# Minibinder variants against a Bacillaceae DUF4286 family protein

The target is a DUF4286 family protein from Bacillaceae.

Target sequence: MNIDLAVITEEMPDFQHHEEARQWFKDKFKNDFLIRSSDTIDGRKIFFYHIIKNPQVYQKYMESFAKPVNHEITNMETFESYTTVEISEDGDVSIYL

Starting binder: DELREPFYLEGEKYTVYIRIEDGKVIVRIKDENGKLVITITVNKKGNVTADFYDPDEARMHQLVFMVLDRFKIEVRELLDRLRQ

The two are predicted to dock like this:
């Protein structure tokens, strides 16, 4: 699936907190919208999500992520199989295609 | 020329350096004290290898993935330059 940043930006409302944004993305992307991690940066909590673009290649990404065993990590192609969505606790959204 | 950007992971600050060297994209990661902890090499075919200089291999592995996730567009742009 190709992700069009201009379309997302035009359709996306102003969110006041993380749950509003999470729900909007979940409604739009369904099972392709996955939680990956969270971290606290400079006193603010940020949630990291992936939107799957290419499921077969994404499976290779997930397998490589789970195996911290050698110098050979993966191919850059696997990082291109998803889009990253960062959502702060305040509902601020950053998208990395 | 060399891209230089801060990167934060779980309360720790790193500095990420990205450049082309010897026909490959090289990503170096230094901790807040300036100590090199990872060198990532991406060849023209996009294959990624990494050398860890910190003994916490699980954290270094995590750091590779988080850094490449954040800077994949920049790495892609440099790879495209190498392929021309």
């Amino acid at each position: 699936m190709n992700i069009d940043l201009a379309v997302i930006t035009e359709e996306m409302p102003d969110f006041q907190h993380h749950e509003e944004a999470r729900q909007w993305f979940k409604d739009k992307f369904k099972n392709d919208f996955l939680i990956r991690s969270s971290d606290t940066i400079d006193g603010r909590k940020i949630f990291f999500y992936h939107i799957i673009k290419n499921p077969q290649v994404y499976q290779k990404y997930m397998e490589s992520f789970a195996k911290p065993v050698n110098h050979e990590i993966t191919n850059m192609e696997t990082f291109e199989s998803y889009t990253t969505v960062e959502i702060s606790e305040d509902g601020d959204v950053s998208i990395y295609l | 020329d060399e891209l230089r950007e801060p990167f934060y992971l779980e309360g720790e600050k790193y500095t990420v350096y990205i450049r082309i060297e010897d026909g490959k994209v090289i990503v170096r990661i230094k901790d807040e004290n300036g100590k090199l902890v990872i060198t990532i090499t991406v060849n023209k075919k996009g294959n990624v290898t990494a050398d860890f200089y910190d003994p916490d291999e699980a954290r270094m592995h995590q750091l590779v993935f988080m850094v490449l996730d954040r800077f994949k567009i920049e790495v892609r742009e440099l790879l495209d330059r190498l392929r021309q």

All structures and outcomes described here are predicted by a model, and none is an experimental measurement.

## Met66→Arg

Met66, on the binder's helix, rests against target Phe65. With arginine here, the variant outperforms the starting design in silico and becomes the running best. Arg66 contacts target Phe48 instead, and its positive charge may suit the nearby target Asp39.

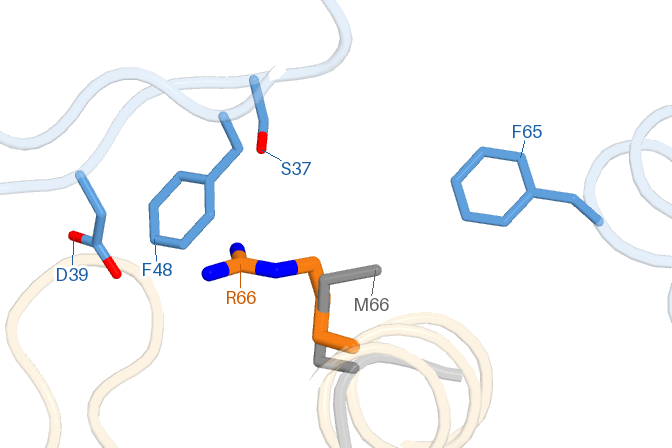
Met66→Arg, with the old side chain gray, the new one orange, and target Ser37, Asp39, Phe48 and Phe65 blue. Throughout, dashed lines are the polar contacts of just the one model drawn; the description keeps to bonds found in a majority of the models.

## Phe65→Thr

The binder's own Phe65, also helical, nestles among target Tyr61, Ser64, Phe65, Ile73 and Phe79. Threonine underperforms the running best in silico and is dropped. It reaches only target Tyr61 and Phe65. Lost contact may matter, as may the poor fit of a β-branched residue in a helix.

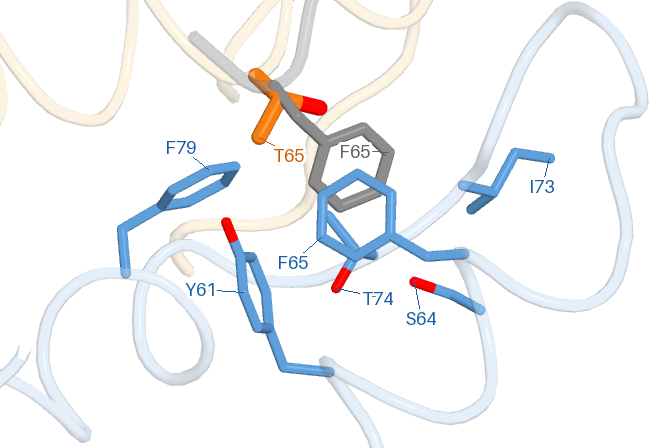
Binder Phe65→Thr among target Tyr61, Ser64, Phe65, Ile73 and Phe79.

## Ala50→Leu

Ala50, on the binder's fifth strand, pairs its backbone with target His71 and touches target Ile73. In silico, the leucine variant underperforms, so alanine stays. Leu50 keeps both partners, but binder Thr49 loses target Glu72 and binder Leu68 loses target Met76, suggesting that the bulk disturbs the surrounding fit.

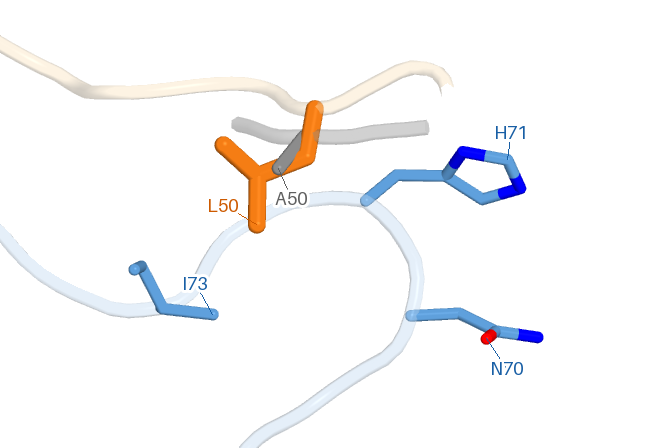
Ala50→Leu beside target Asn70, His71 and Ile73.

## Arg66→Val

Binder Arg66 lies against target Phe48. Valine in its place underperforms in silico and is not kept. It makes no lasting target contact, probably because it is too short.

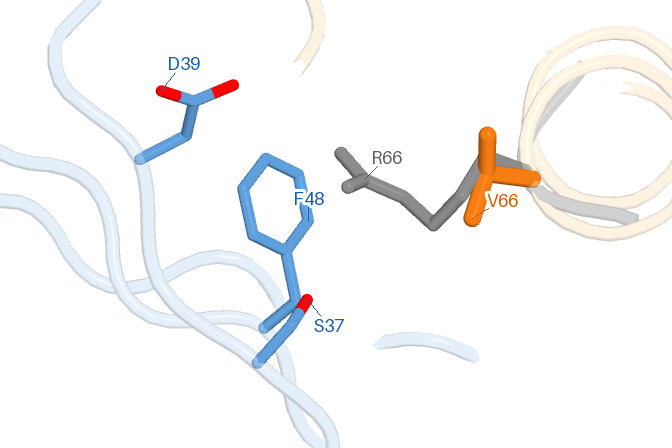
Arg66→Val near target Ser37, Asp39 and Phe48.

## Tyr8→Ser and Leu9→Phe

On the binder's first strand, Tyr8 contacts target Ile41 and Leu9 grazes target Asp39. Together the mutations outperform the running best in silico, and both carry forward. Ser8 and Phe9 make the same contacts, while binder Val42 and Leu68 lose touch with target Met76. The contacts do not explain the gain, and neither mutation can be credited alone.

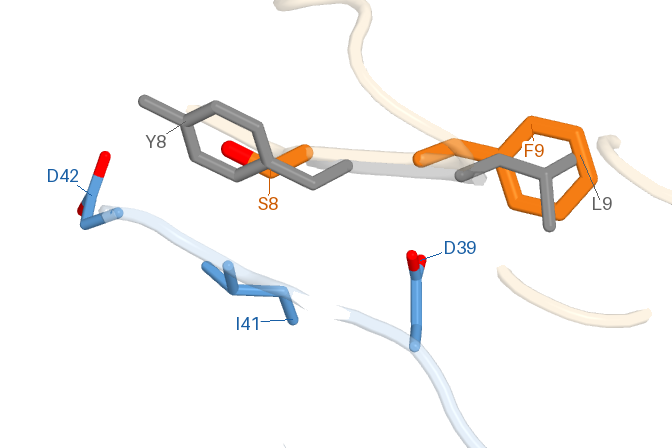
Tyr8→Ser and Leu9→Phe with target Asp39, Ile41 and Asp42.

## Leu68→Met

Leu68, on the binder's helix, now touches only target Phe79. The methionine variant outperforms in silico and takes over as the running best. Met68 spans target Met76 and Phe79, and its flexibility plausibly lets this hydrophobic cluster settle. Binder Val42 regains target Met76, binder Val48 reaches target Phe79, and binder Asp69 hydrogen-bonds to target His50, although hydrogen bonds to target Asn75 are lost.

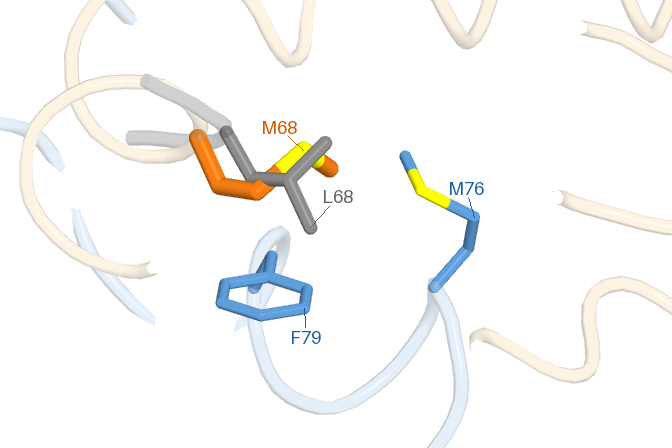
Leu68→Met beside target Met76 and Phe79.

## Arg66→Val alongside Ser8, Phe9 and Met68

In this background, binder Arg66 forms a salt bridge with target Asp39 while touching target Phe48. Valine again underperforms in silico, and arginine remains. Val66 holds neither partner, which suggests that length and charge are both useful here.

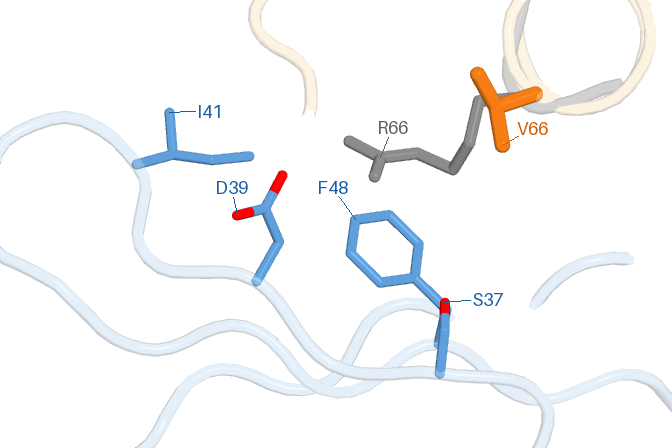
Arg66→Val with target Ser37, Asp39, Ile41 and Phe48.

## His61→Phe and Val75→Met

On the binder's helix, His61 hydrogen-bonds to the backbone of target Ser64 and Phe65 and touches target Phe65 and Pro68, while Val75 meets target Met76. The double mutation underperforms by a wide margin in silico and is discarded. Phe61 contacts target Phe65, Pro68 and Ile73 but cannot supply the hydrogen bonds, and Met75 only brushes target Met76. Either change could be responsible.

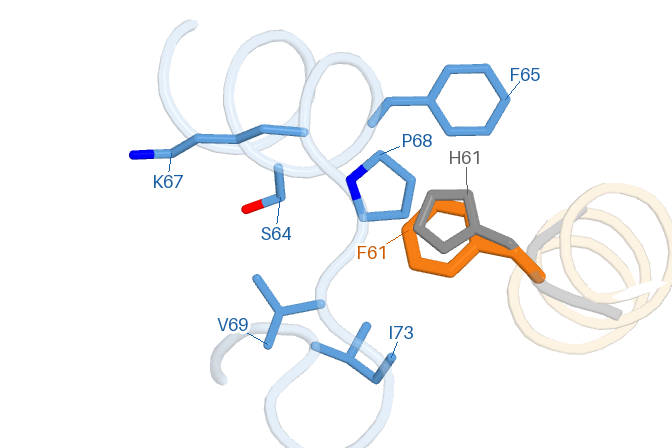
His61→Phe near target Ser64, Phe65, Pro68 and Ile73.

## Val42→Trp

From the binder's fourth strand, Val42 leans on target Met76. Tryptophan underperforms in silico, leaving valine in place. Trp42 still meets that methionine, but binder Val48 loses contact with target Met76 and Phe79, along with its backbone bond to target Ile73. The large ring probably crowds the neighboring strand.

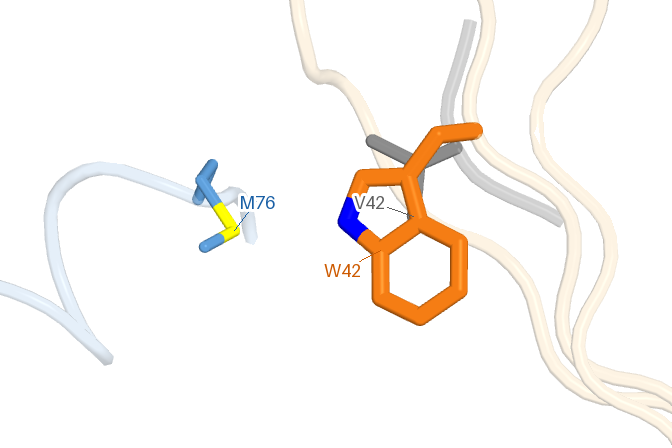
Val42→Trp beside target Met76.

## Glu10→Ser

Glu10, in a binder loop, makes a backbone hydrogen bond to target Asp39. The serine variant roughly matches the running best in silico and is not adopted. The bond persists, as expected of an interaction that needs no particular side chain.

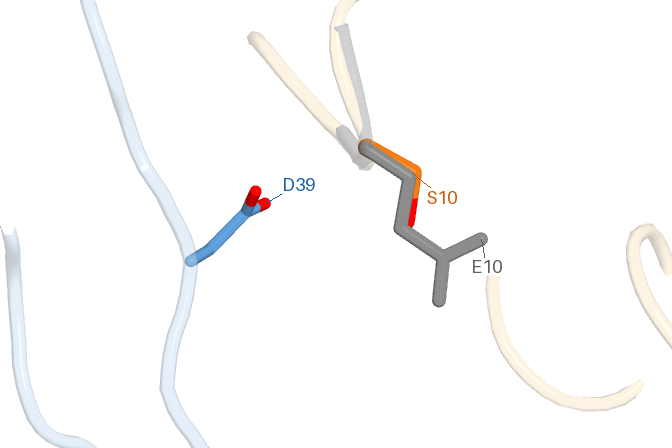
Glu10→Ser beside target Asp39.

## Arg70→Met and Lys72→Tyr

Along the binder's helix, Arg70 lies against target Tyr96, while Lys72 touches target Phe79 and hydrogen-bonds to the backbone of target Phe79 and Tyr82. In silico this pair of mutations underperforms heavily, and neither is kept. Met70 scarcely reaches target Tyr96. Tyr72 contacts target Met76, Phe79 and Glu80, trading the backbone bonds for a bond to Glu80. Binder Asp69 also loses target Thr84. The lost polar contacts may outweigh the added packing, but the mutations' effects cannot be separated.

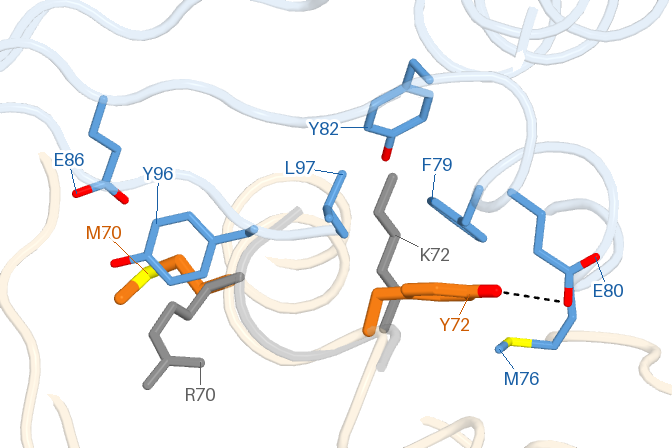
Arg70→Met and Lys72→Tyr with target Met76, Phe79, Glu80, Tyr82 and Tyr96.

## Val48→Asn

Val48, on the binder's fifth strand, pairs its backbone with target Ile73 and Thr74 and contacts target Thr74, Asn75, Met76 and Phe79. Asparagine underperforms in silico and is set aside. It preserves the pairing and touches target Ile73 and Asn75, but loses Met76 and Phe79. A polar amide likely suits that hydrophobic patch poorly.

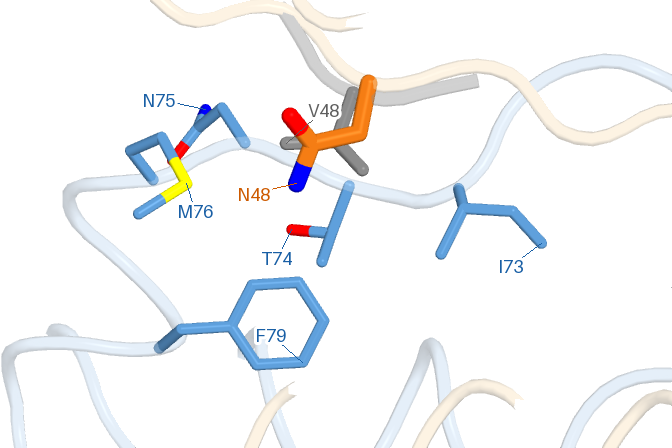
Val48→Asn among target Ile73, Thr74, Asn75, Met76 and Phe79.

## Val48→Trp

The same binder valine, paired with the target strand beside target Met76 and Phe79, becomes tryptophan. This variant greatly underperforms in silico, so Val48 stays. Trp48 keeps valine's packing partners and adds target Val69, but loses the backbone bond to target Ile73. Binder Thr49 and Ala50 also lose packing against target His71 and Ile73, respectively, suggesting that the ring distorts the paired strands.

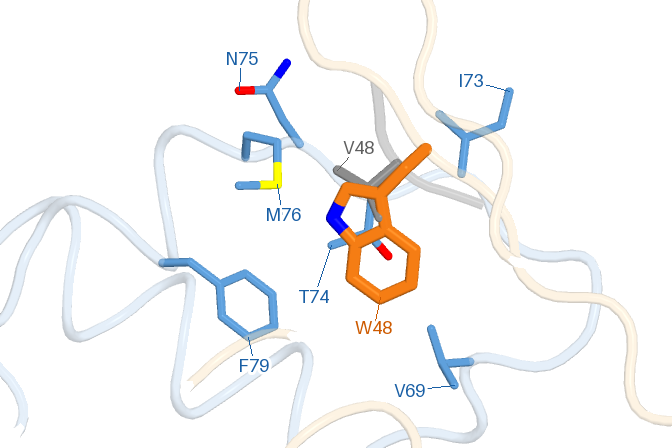
Val48→Trp among target Val69, Ile73, Thr74, Asn75, Met76 and Phe79.

## Phe65→Gln

Binder Phe65 still sits among target Tyr61, Ser64, Phe65, Ile73 and Phe79. Glutamine performs about level with it in silico, and the running best is unchanged. Gln65 touches only target Phe65, so lost packing alone cannot explain the threonine result. Glutamine's better compatibility with a helix may be the difference.

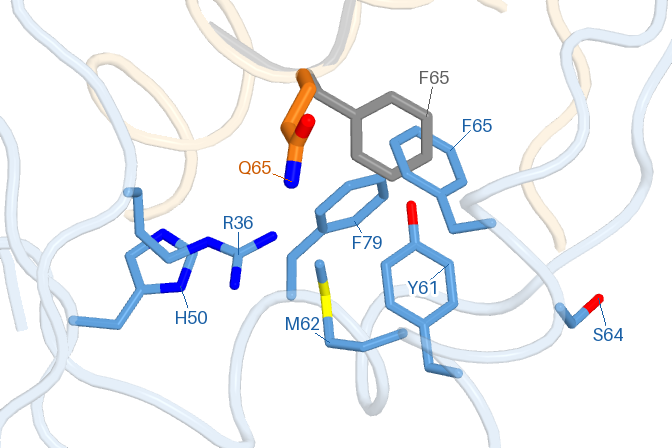
Binder Phe65→Gln near target Tyr61, Ser64, Phe65 and Phe79.

## Phe52→Tyr

Phe52, on the binder's fifth strand, touches target Asn70 and makes a backbone hydrogen bond to it. Tyrosine outperforms in silico and joins the running best. Tyr52 rests on target Val69 and hydrogen-bonds to the backbone of target Asn70, while binder Glu57 also reaches Val69. The hydroxyl may help secure this target loop, although binder His61 loses its contacts with target Ser64 and Pro68.

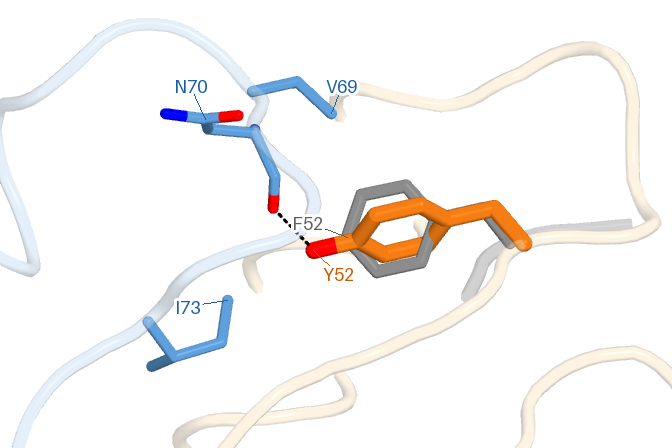
Phe52→Tyr beside target Val69, Asn70 and Ile73.

## Asp69→Tyr

Asp69, on the binder's helix, fits against target His50, Tyr82 and Thr84, hydrogen-bonding to the first two and through its backbone to Thr84. The tyrosine variant underperforms severely in silico and is dropped. Tyr69 spreads across target Phe79, Tyr82, Thr83, Thr84 and Tyr96 and bonds to the target backbone, but loses target His50. This polar site seems to suit a compact carboxylate better than a broad ring.

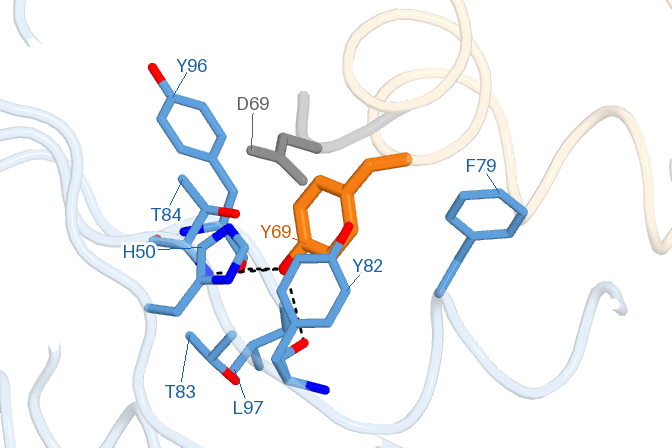
Asp69→Tyr among target His50, Phe79, Tyr82, Thr83, Thr84 and Tyr96.

## Tyr8→Ser, Leu9→Phe, Phe52→Tyr, Met66→Arg and Leu68→Met combined

The best design overall carries these five mutations. It far outperforms the starting design in silico, and its interface is predicted with confidence.

Final binder: DELREPFSFEGEKYTVYIRIEDGKVIVRIKDENGKLVITITVNKKGNVTADYYDPDEARMHQLVFRVMDRFKIEVRELLDRLRQ

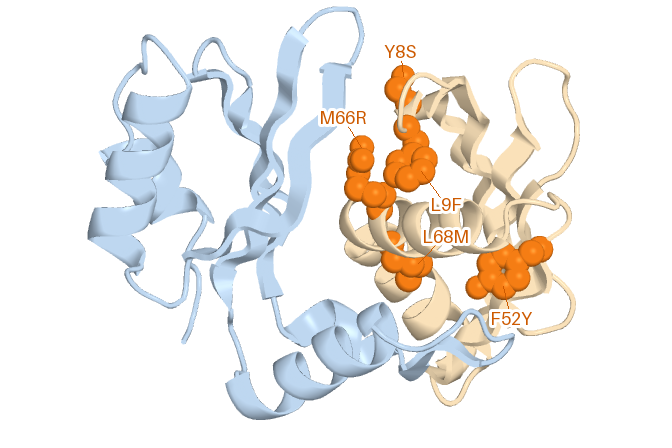
The final complex, with the target pale blue, the binder pale orange, and side chains that differ from the start as orange spheres.

## What this target wants from a binder

The predictions favor a binder strand paired with the target backbone from His71 to Met76, carrying compact, nonpolar Val48 and Ala50, with Tyr52 against the adjoining target loop. Around target Met76 and Phe79, they favor moderately sized hydrophobic residues: binder Val42, Val48 and Met68.

On the binder's helix, they favor a long, positive Arg66 toward target Asp39 and Phe48, and a small, acidic Asp69 toward target His50 and Tyr82. Binder His61, Arg70, Lys72 and Val75 are reasonable to retain, though they are changed only in pairs. Binder position 65 accepts phenylalanine or glutamine, and position 10 accepts glutamate or serine.

The predictions disfavor added bulk at binder positions 42, 48, 50 and 69, a polar amide at 48, and short, β-branched residues at 65 and 66. Extra contact tends not to help when it costs strand pairing or established hydrogen bonds.